Client: Which surface of the target does my binder cover? The target is a bacterial HAD-superfamily hydrolase, and the binder a 66-residue minibinder.

Target: MNNFQAVIFDMDGTLIDSMQLWRNVDREFLHTRGLIVPPDLFAELPQGNSFIQTAQYFKDRFGLPDSPESIMQEWTKMVSKHYETDIMLKPGAVELLSCLQEKGIKIGLGTSNSLELAKKVLIRNSVWQYFQCAVTGDINLKGKPYPDIYLLAAERLEEKPENCLVIEDTLTGVQAGKSAGMTVFAIYDEDSSDQHSLIKEIVDGFYWDFKSLAEDLFRTWK

Starting binder: MITAEDVIRIVNEFDGPDYARNAFERLAEEFGVHAELEAAAERRAERFGVDRGVAIQILIVALVRQ

Backbone model:
């Protein structure tokens, strides 16, 4: 029986179809330097890497003169244009947000991304006003799979973790929500497809789209 | 009073599943506020219906965000 008082959304790969954008940014970043993305680029990254650790990995792997901070700034700039102009919500997300608001369920955001980028994309998609709380990567918290981002969201929403639902798309994100003592639903994202078997072992529901997620969520709602 | 900068500095010295407990203990020692921090953790345990470990983690993340 679902009786959640709050739903906390991840953003990239969950609300927005942005993971391919980040892959393209990596490709473009390397290509402007005369490099190609090796087949094993992401196989060698430790799981759960922070943004800066990924930048350090790129620096070391490719012998780049750039500082990790400079790499991060360049990546952010490349993504920011797309967040302002052409990144869309996944189908069914707007309907879910509207239904949650109508039912008086609190809505939060828990993203590793910056507040600036989150606002740009969510305002552009006319959904920023739904979010009563946004915990973002600007806050100096331990990153996913630590539960910190979701625990802070619950604290700000003034809800017990047991009354919160997290919606996520990655193994590290799902692990963060479960570690917070929350119910976790996973939404399909192509970029994490190699993790689906592991994700299914720990989530409370796995959904291919927001329509089926919403139908299941509200069918059992009390 | 403990500032967000103090908390961030101390939190950044620890990693792993026990980081918040370690940061909590270090803050209590450094600032001489064991009773105050324990009371704040107990209030969160009651308010959020969680055990002491999770309550400490909620407290630490809330202090970072101030």
């Amino acid at each position: 029986m679902n009786n959640f008082q709050a739903v906390i959304f991840d953003m990239d790969g969950t609300l927005i179809d942005s993971m391919q954008l980040w892959r393209n940014v990596d490709r473009e970043f390397l290509h402007t330097r005369g490099l190609i993305v090796p087949p094993d680029l992401f196989a060698e990254l430790p799981q759960g890497n922070s943004f800066i650790q990924t930048a350090q990995y790129f620096k070391d792997r490719f012998g780049l003169p750039d500082s990790p901070e400079s790499i991060m700034q360049e990546w952010t700039k490349m993504v920011s244009k797309h967040y302002e102009t052409d990144i869309m919500l996944k189908p069914g997300a707007v309907e879910l947000l509207s239904c949650l608001q109508e039912k008086g369920i609190k809505i939060g955001l828990g993203t590793s991304n910056s507040l600036e980028l989150a606002k740009k994309v969510l305002i552009r998609n006319s959904v920023w006003q739904y979010f009563q709380c946004a915990v973002t990567g600007d806050i100096n918290l331990k990153g996913k799979p630590y539960p910190d981002i979701y625990l802070l969201a619950a604290e700000r929403l003034e809800e017990k973790p047991e009354n919160c639902l997290v919606i996520e798309d990655t193994l590290t994100g799902v692990q963060a929500g479960k570690s917070a003592g929350m119910t976790v639903f996973a939404i399909y994202d192509e970029d994490s497809s190699d993790q689906h078997s592991l994700i299914k072992e720990i989530v409370d529901g796995f959904y291919w789209d927001f329509k089926s997620l919403a139908e299941d969520l509200f069918r059992t709602w009390k | 009073m403990i500032t967000a900068e103090d908390v961030i500095r101390i939190v950044n010295e620890f990693d792993g599943p026990d980081y918040a407990r370690n940061a909590f203990e270090r803050l209590a020692e450094e600032f001489g506020v064991h009773a105050e921090l324990e009371a704040a953790a107990e209030r969160r345990a009651e308010r959020f219906g969680v055990d002491r470990g999770v309550a400490i983690q909620i407290l630490i993340v809330a202090l970072v965000r101030q």

Consultant: It covers the target's helix from P147 to R156 and the flanking loops, where leucines lie among charged residues. Every structure and outcome here is computed, not measured.

Client: Would Y19I+I58L mature affinity? Binder Y19 touches target K142 and Y146 and hydrogen-bonds to D148; binder I58 meets L151 and E155.

Consultant: No, predicted affinity erodes sharply, and no reliable pose emerges. Isoleucine cannot replace tyrosine's hydrogen bond, though either mutation could be responsible.

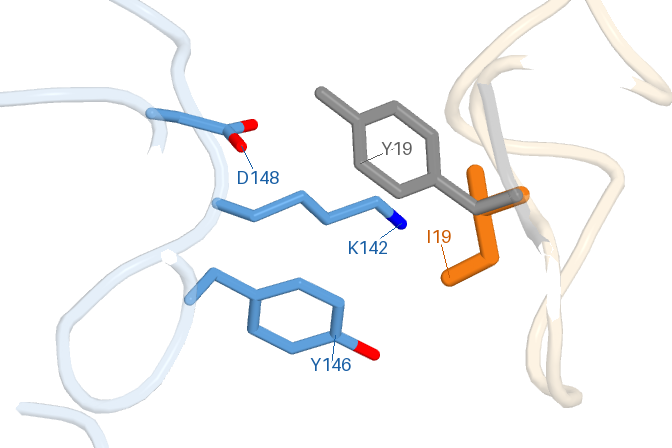
Y19I overlaid on the baseline pose near K142, Y146 and D148, with the old side chain gray, the new orange and target residues blue. Here and below, any dashes link polar atoms that lie close in one sampled model; the description keeps to bonds found in a majority of the models.

Client: Is G16E+R47E likely to harm binding? G16's backbone hydrogen-bonds to target Y146, and R47 grazes target E158 and K160.

Consultant: Yes, likely very harmful, with no dependable placement. The loop may need glycine's flexibility, or E47 may repel target E158.

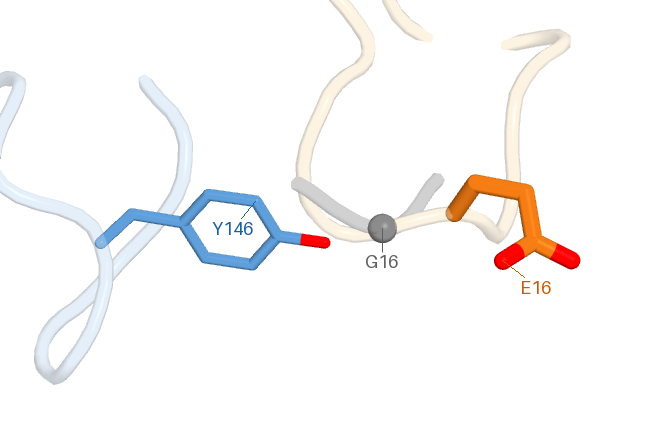
G16E overlaid on the baseline pose beside target Y146.

Client: Would I8T+V61S hold more firmly? I8 rests on target N140, and V61 on L141, D148 and L152.

Consultant: No, far less firmly in the prediction, and the pose is uncertain. Both add polarity, and serine probably covers the target's leucines poorly.

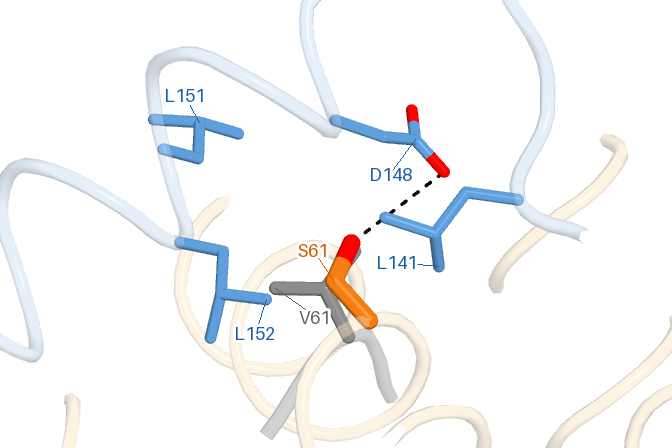
V61S with target L141, D148, L151 and L152.

Client: Does G16P+Y19A improve affinity? These residues hydrogen-bond to target Y146 and D148, respectively.

Consultant: No, computed affinity falls steeply, leaving no trustworthy pose. Proline constrains the backbone and alanine removes the aromatic ring; either might unseat this region.

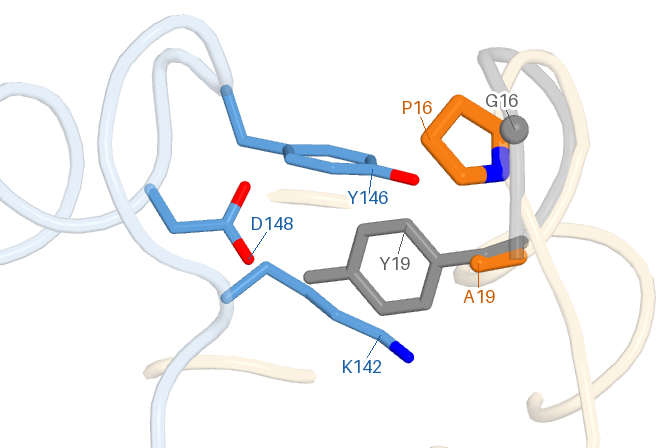
G16P+Y19A overlaid on the baseline pose near target K142, Y146 and D148.

Client: Would I58V+A62T hurt? I58 lies against target L151 and E155, while A62 just brushes L152 and E155.

Consultant: Yes, the predicted harm is large, and docking is unresolved. Valine may cover L151 less well, or threonine may crowd the neighboring helix.

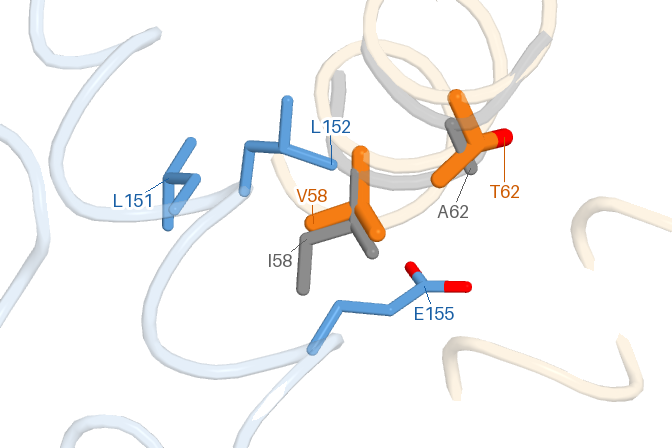
I58V+A62T with target L151, L152 and E155.

Client: Would F48I+Q57H tighten the grip? F48 lies along target E155, E158 and E159. Q57 touches P147 and L151 and hydrogen-bonds to D148.

Consultant: No, the modelled grip is much looser. H57 keeps glutamine's contacts, but I48 trades the glutamates for K160, and binder V11 loses its backbone bond to K142. Losing the broad ring seems the likelier cause.

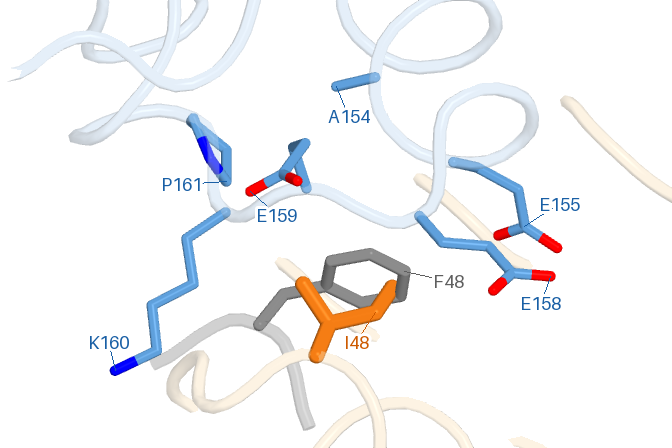
F48I with target A154, E155, E158, E159, K160 and P161.

Client: Is F48E+I58V affinity-maturing? Both original residues contact target E155.

Consultant: No, expected affinity drops heavily, without a credible pose. E48 would face target glutamates, suggesting repulsion, but I58V also appeared in another poor variant.

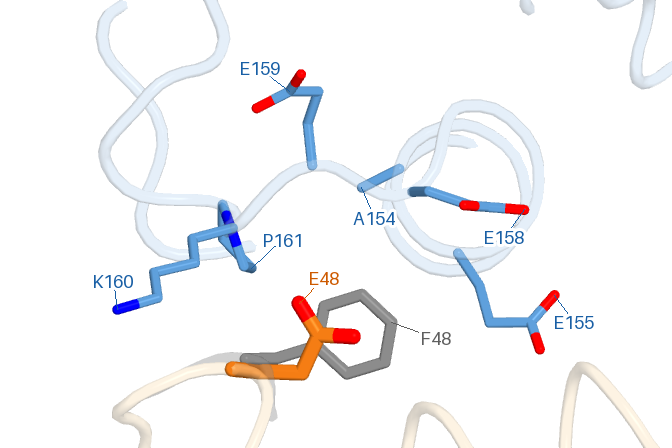
F48E overlaid on the baseline pose near target E155, E158 and E159.

Client: Is F14S+Y19W damaging? F14's backbone bonds to target K142, and Y19 sits against K142, Y146 and D148.

Consultant: Yes, likely severely, and the binder finds no convincing position. Like isoleucine and alanine, tryptophan lacks tyrosine's hydroxyl, which may matter for D148. Serine could also destabilize the loop.

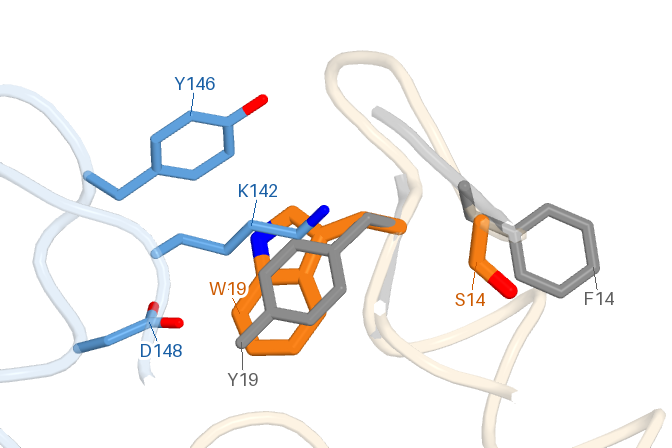
Y19W+F14S overlaid on the baseline pose near target K142, Y146 and D148.

Client: Would A4S+Q57H bind more firmly? A4 has no consistent target contact; Q57 meets target P147, L151 and D148.

Consultant: Yes, more firmly by prediction, so this becomes the baseline. S4 makes no lasting contact, H57 preserves the D148 hydrogen bond, and binder A62 now engages E155. Histidine's ring may fit well against P147 and L151, although its effect isn't isolated. This also points to F48I as the earlier liability.

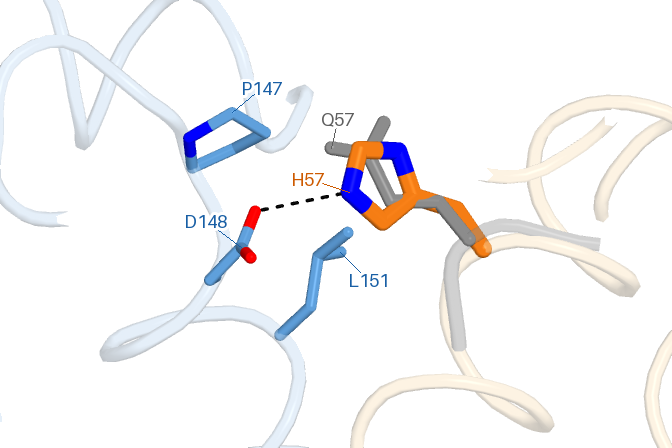
Q57H with target P147, D148 and L151.

Client: Would V11A+I58M mature affinity? V11's backbone bonds to target K142, and I58 touches L151 and E155.

Consultant: Yes, predicted affinity rises, and both mutations join the baseline. A11 only skims L141 and K142, M58 keeps isoleucine's partners, and binder R47 gains a salt bridge to E158. Flexible methionine may fit better than branched side chains, but the credit cannot be divided.

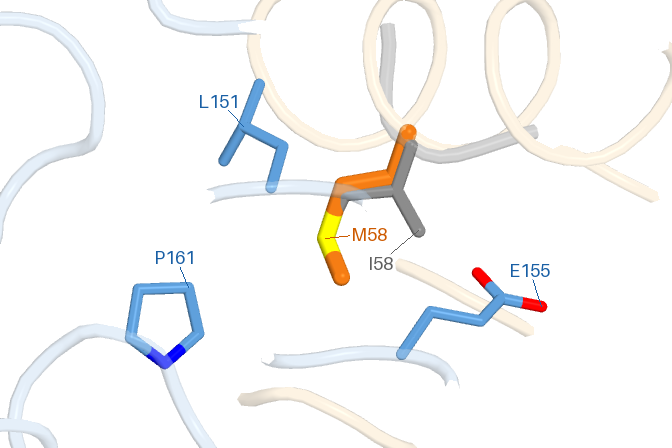
I58M with target L151, E155 and P161.

Client: Is R47K+G49A harmful? R47 makes that bridge to target E158, and G49 lightly touches K160.

Consultant: Yes, likely very harmful, with no settled pose. Lysine keeps the charge, so I suspect the turn needs glycine, though arginine's reach could matter.

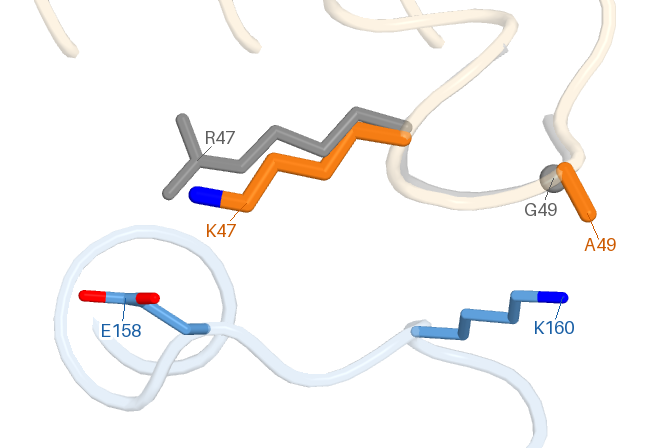
G49A+R47K overlaid on the baseline pose near target E158 and K160.

Client: Would I8V+M58Q hold tighter? I8 contacts target N140; M58 contacts L151 and E155.

Consultant: No, the computed hold is far weaker and the placement unreliable. Glutamine is about methionine's size but polar, which may suit L151 badly.

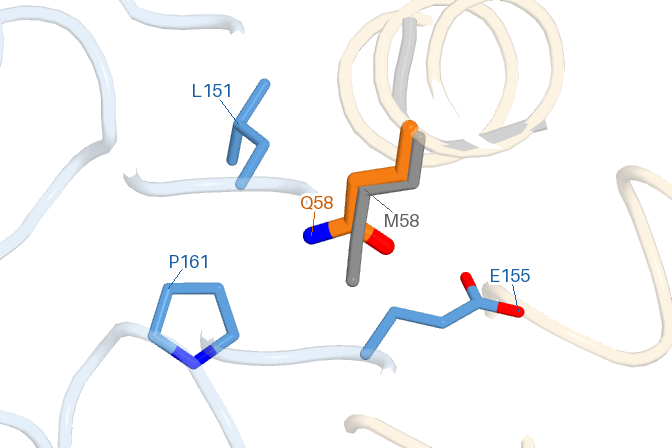
M58Q overlaid on the baseline pose near target L151, E155 and P161.

Client: Does I8V+R65S raise affinity? I8 touches target N140. R65 started against I139 and L152, near R156, but has no stable contact in this baseline.

Consultant: Yes, modelled affinity improves, making this the baseline. V8 retains N140, and S65 settles against L152. Removing a positive charge near target R156 may help. Valine is evidently tolerated, which implicates M58Q in the previous variant.

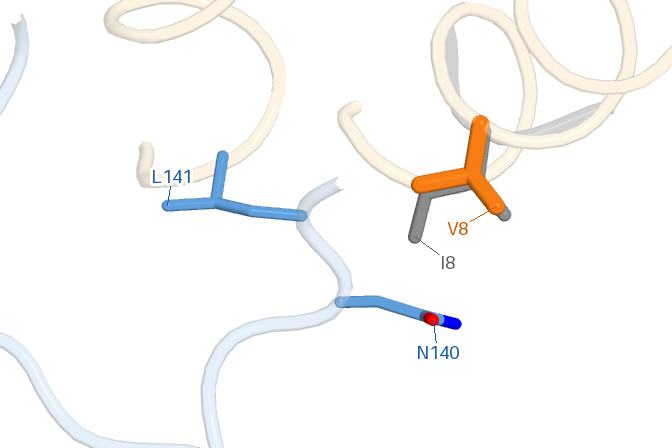
I8V with target N140 and L141.

Client: Would F14Y+R47A hurt binding? F14's backbone bonds to target K142, and R47 pairs with E158.

Consultant: No, likely neutral, so the baseline stays. Y14 keeps the backbone bond, A47 merely grazes K160, and the bond to target Y146 shifts from binder G16 to D15. The E158 bridge appears dispensable, unless tyrosine compensates.

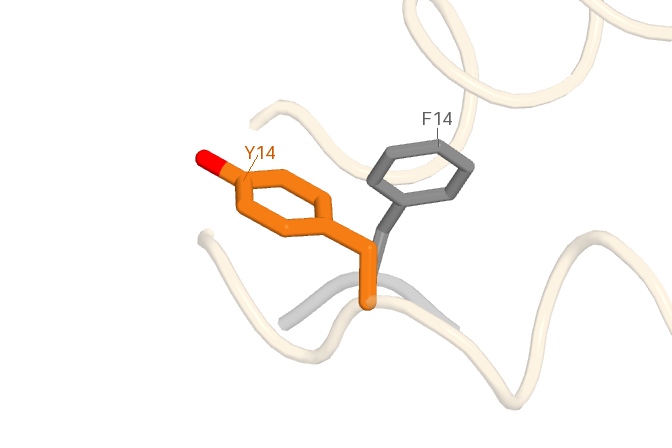
F14Y, with no target residue close enough to draw.

Client: Would V50E+V61M grip more firmly? V50 touches target P161, and V61 nestles among L141, D148, L151 and L152.

Consultant: No, much less firmly in the prediction, with the pose in doubt. Glutamate puts charge against proline, and methionine may overfill valine's space; either could explain it.

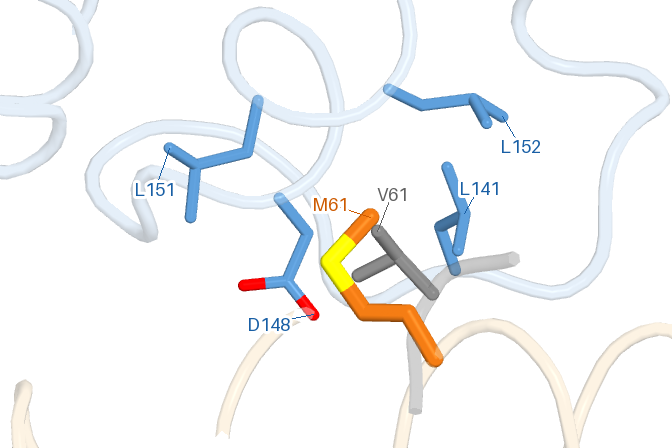
V61M with target L141, D148, L151 and L152.

Client: Which design is best overall?

Consultant: The one carrying A4S+I8V+V11A+Q57H+I58M+R65S, predicted to bind far better than the start. Its confidently modelled interface includes A11's backbone bond to target K142 and a salt bridge from binder R44 to E155.

Final binder: MITSEDVVRIANEFDGPDYARNAFERLAEEFGVHAELEAAAERRAERFGVDRGVAIHMLIVALVSQ

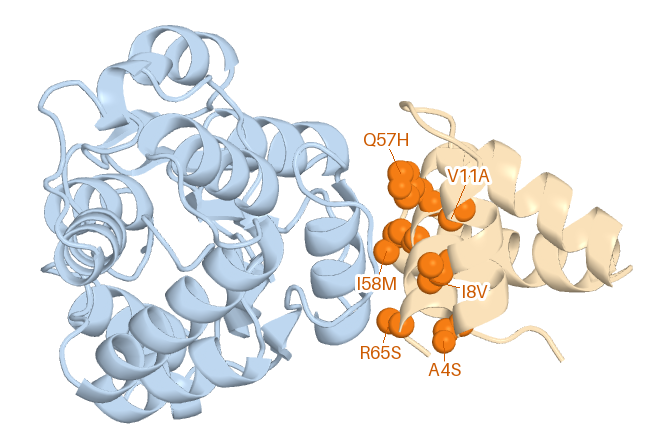
The final complex, with the target pale blue, the binder pale orange and mutated side chains as orange spheres.

Client: What does this target want from a binder?

Consultant: The predictions favor nonpolar cover for its leucines, with binder V61 central and M58 against L151, and hydrogen bonds to target D148 from Y19 and H57. They favor keeping F48 along the target's glutamates, V50 on P161, small S65 against L152, and the binder loop from 14 to 16 that holds K142 and Y146.

They disfavor replacing Y19, F48 or the glycines at 16 and 49, putting polar residues at 58 or 61, and adding acids near the target's glutamates. Because the mutations came in pairs, these single-position preferences remain inferences.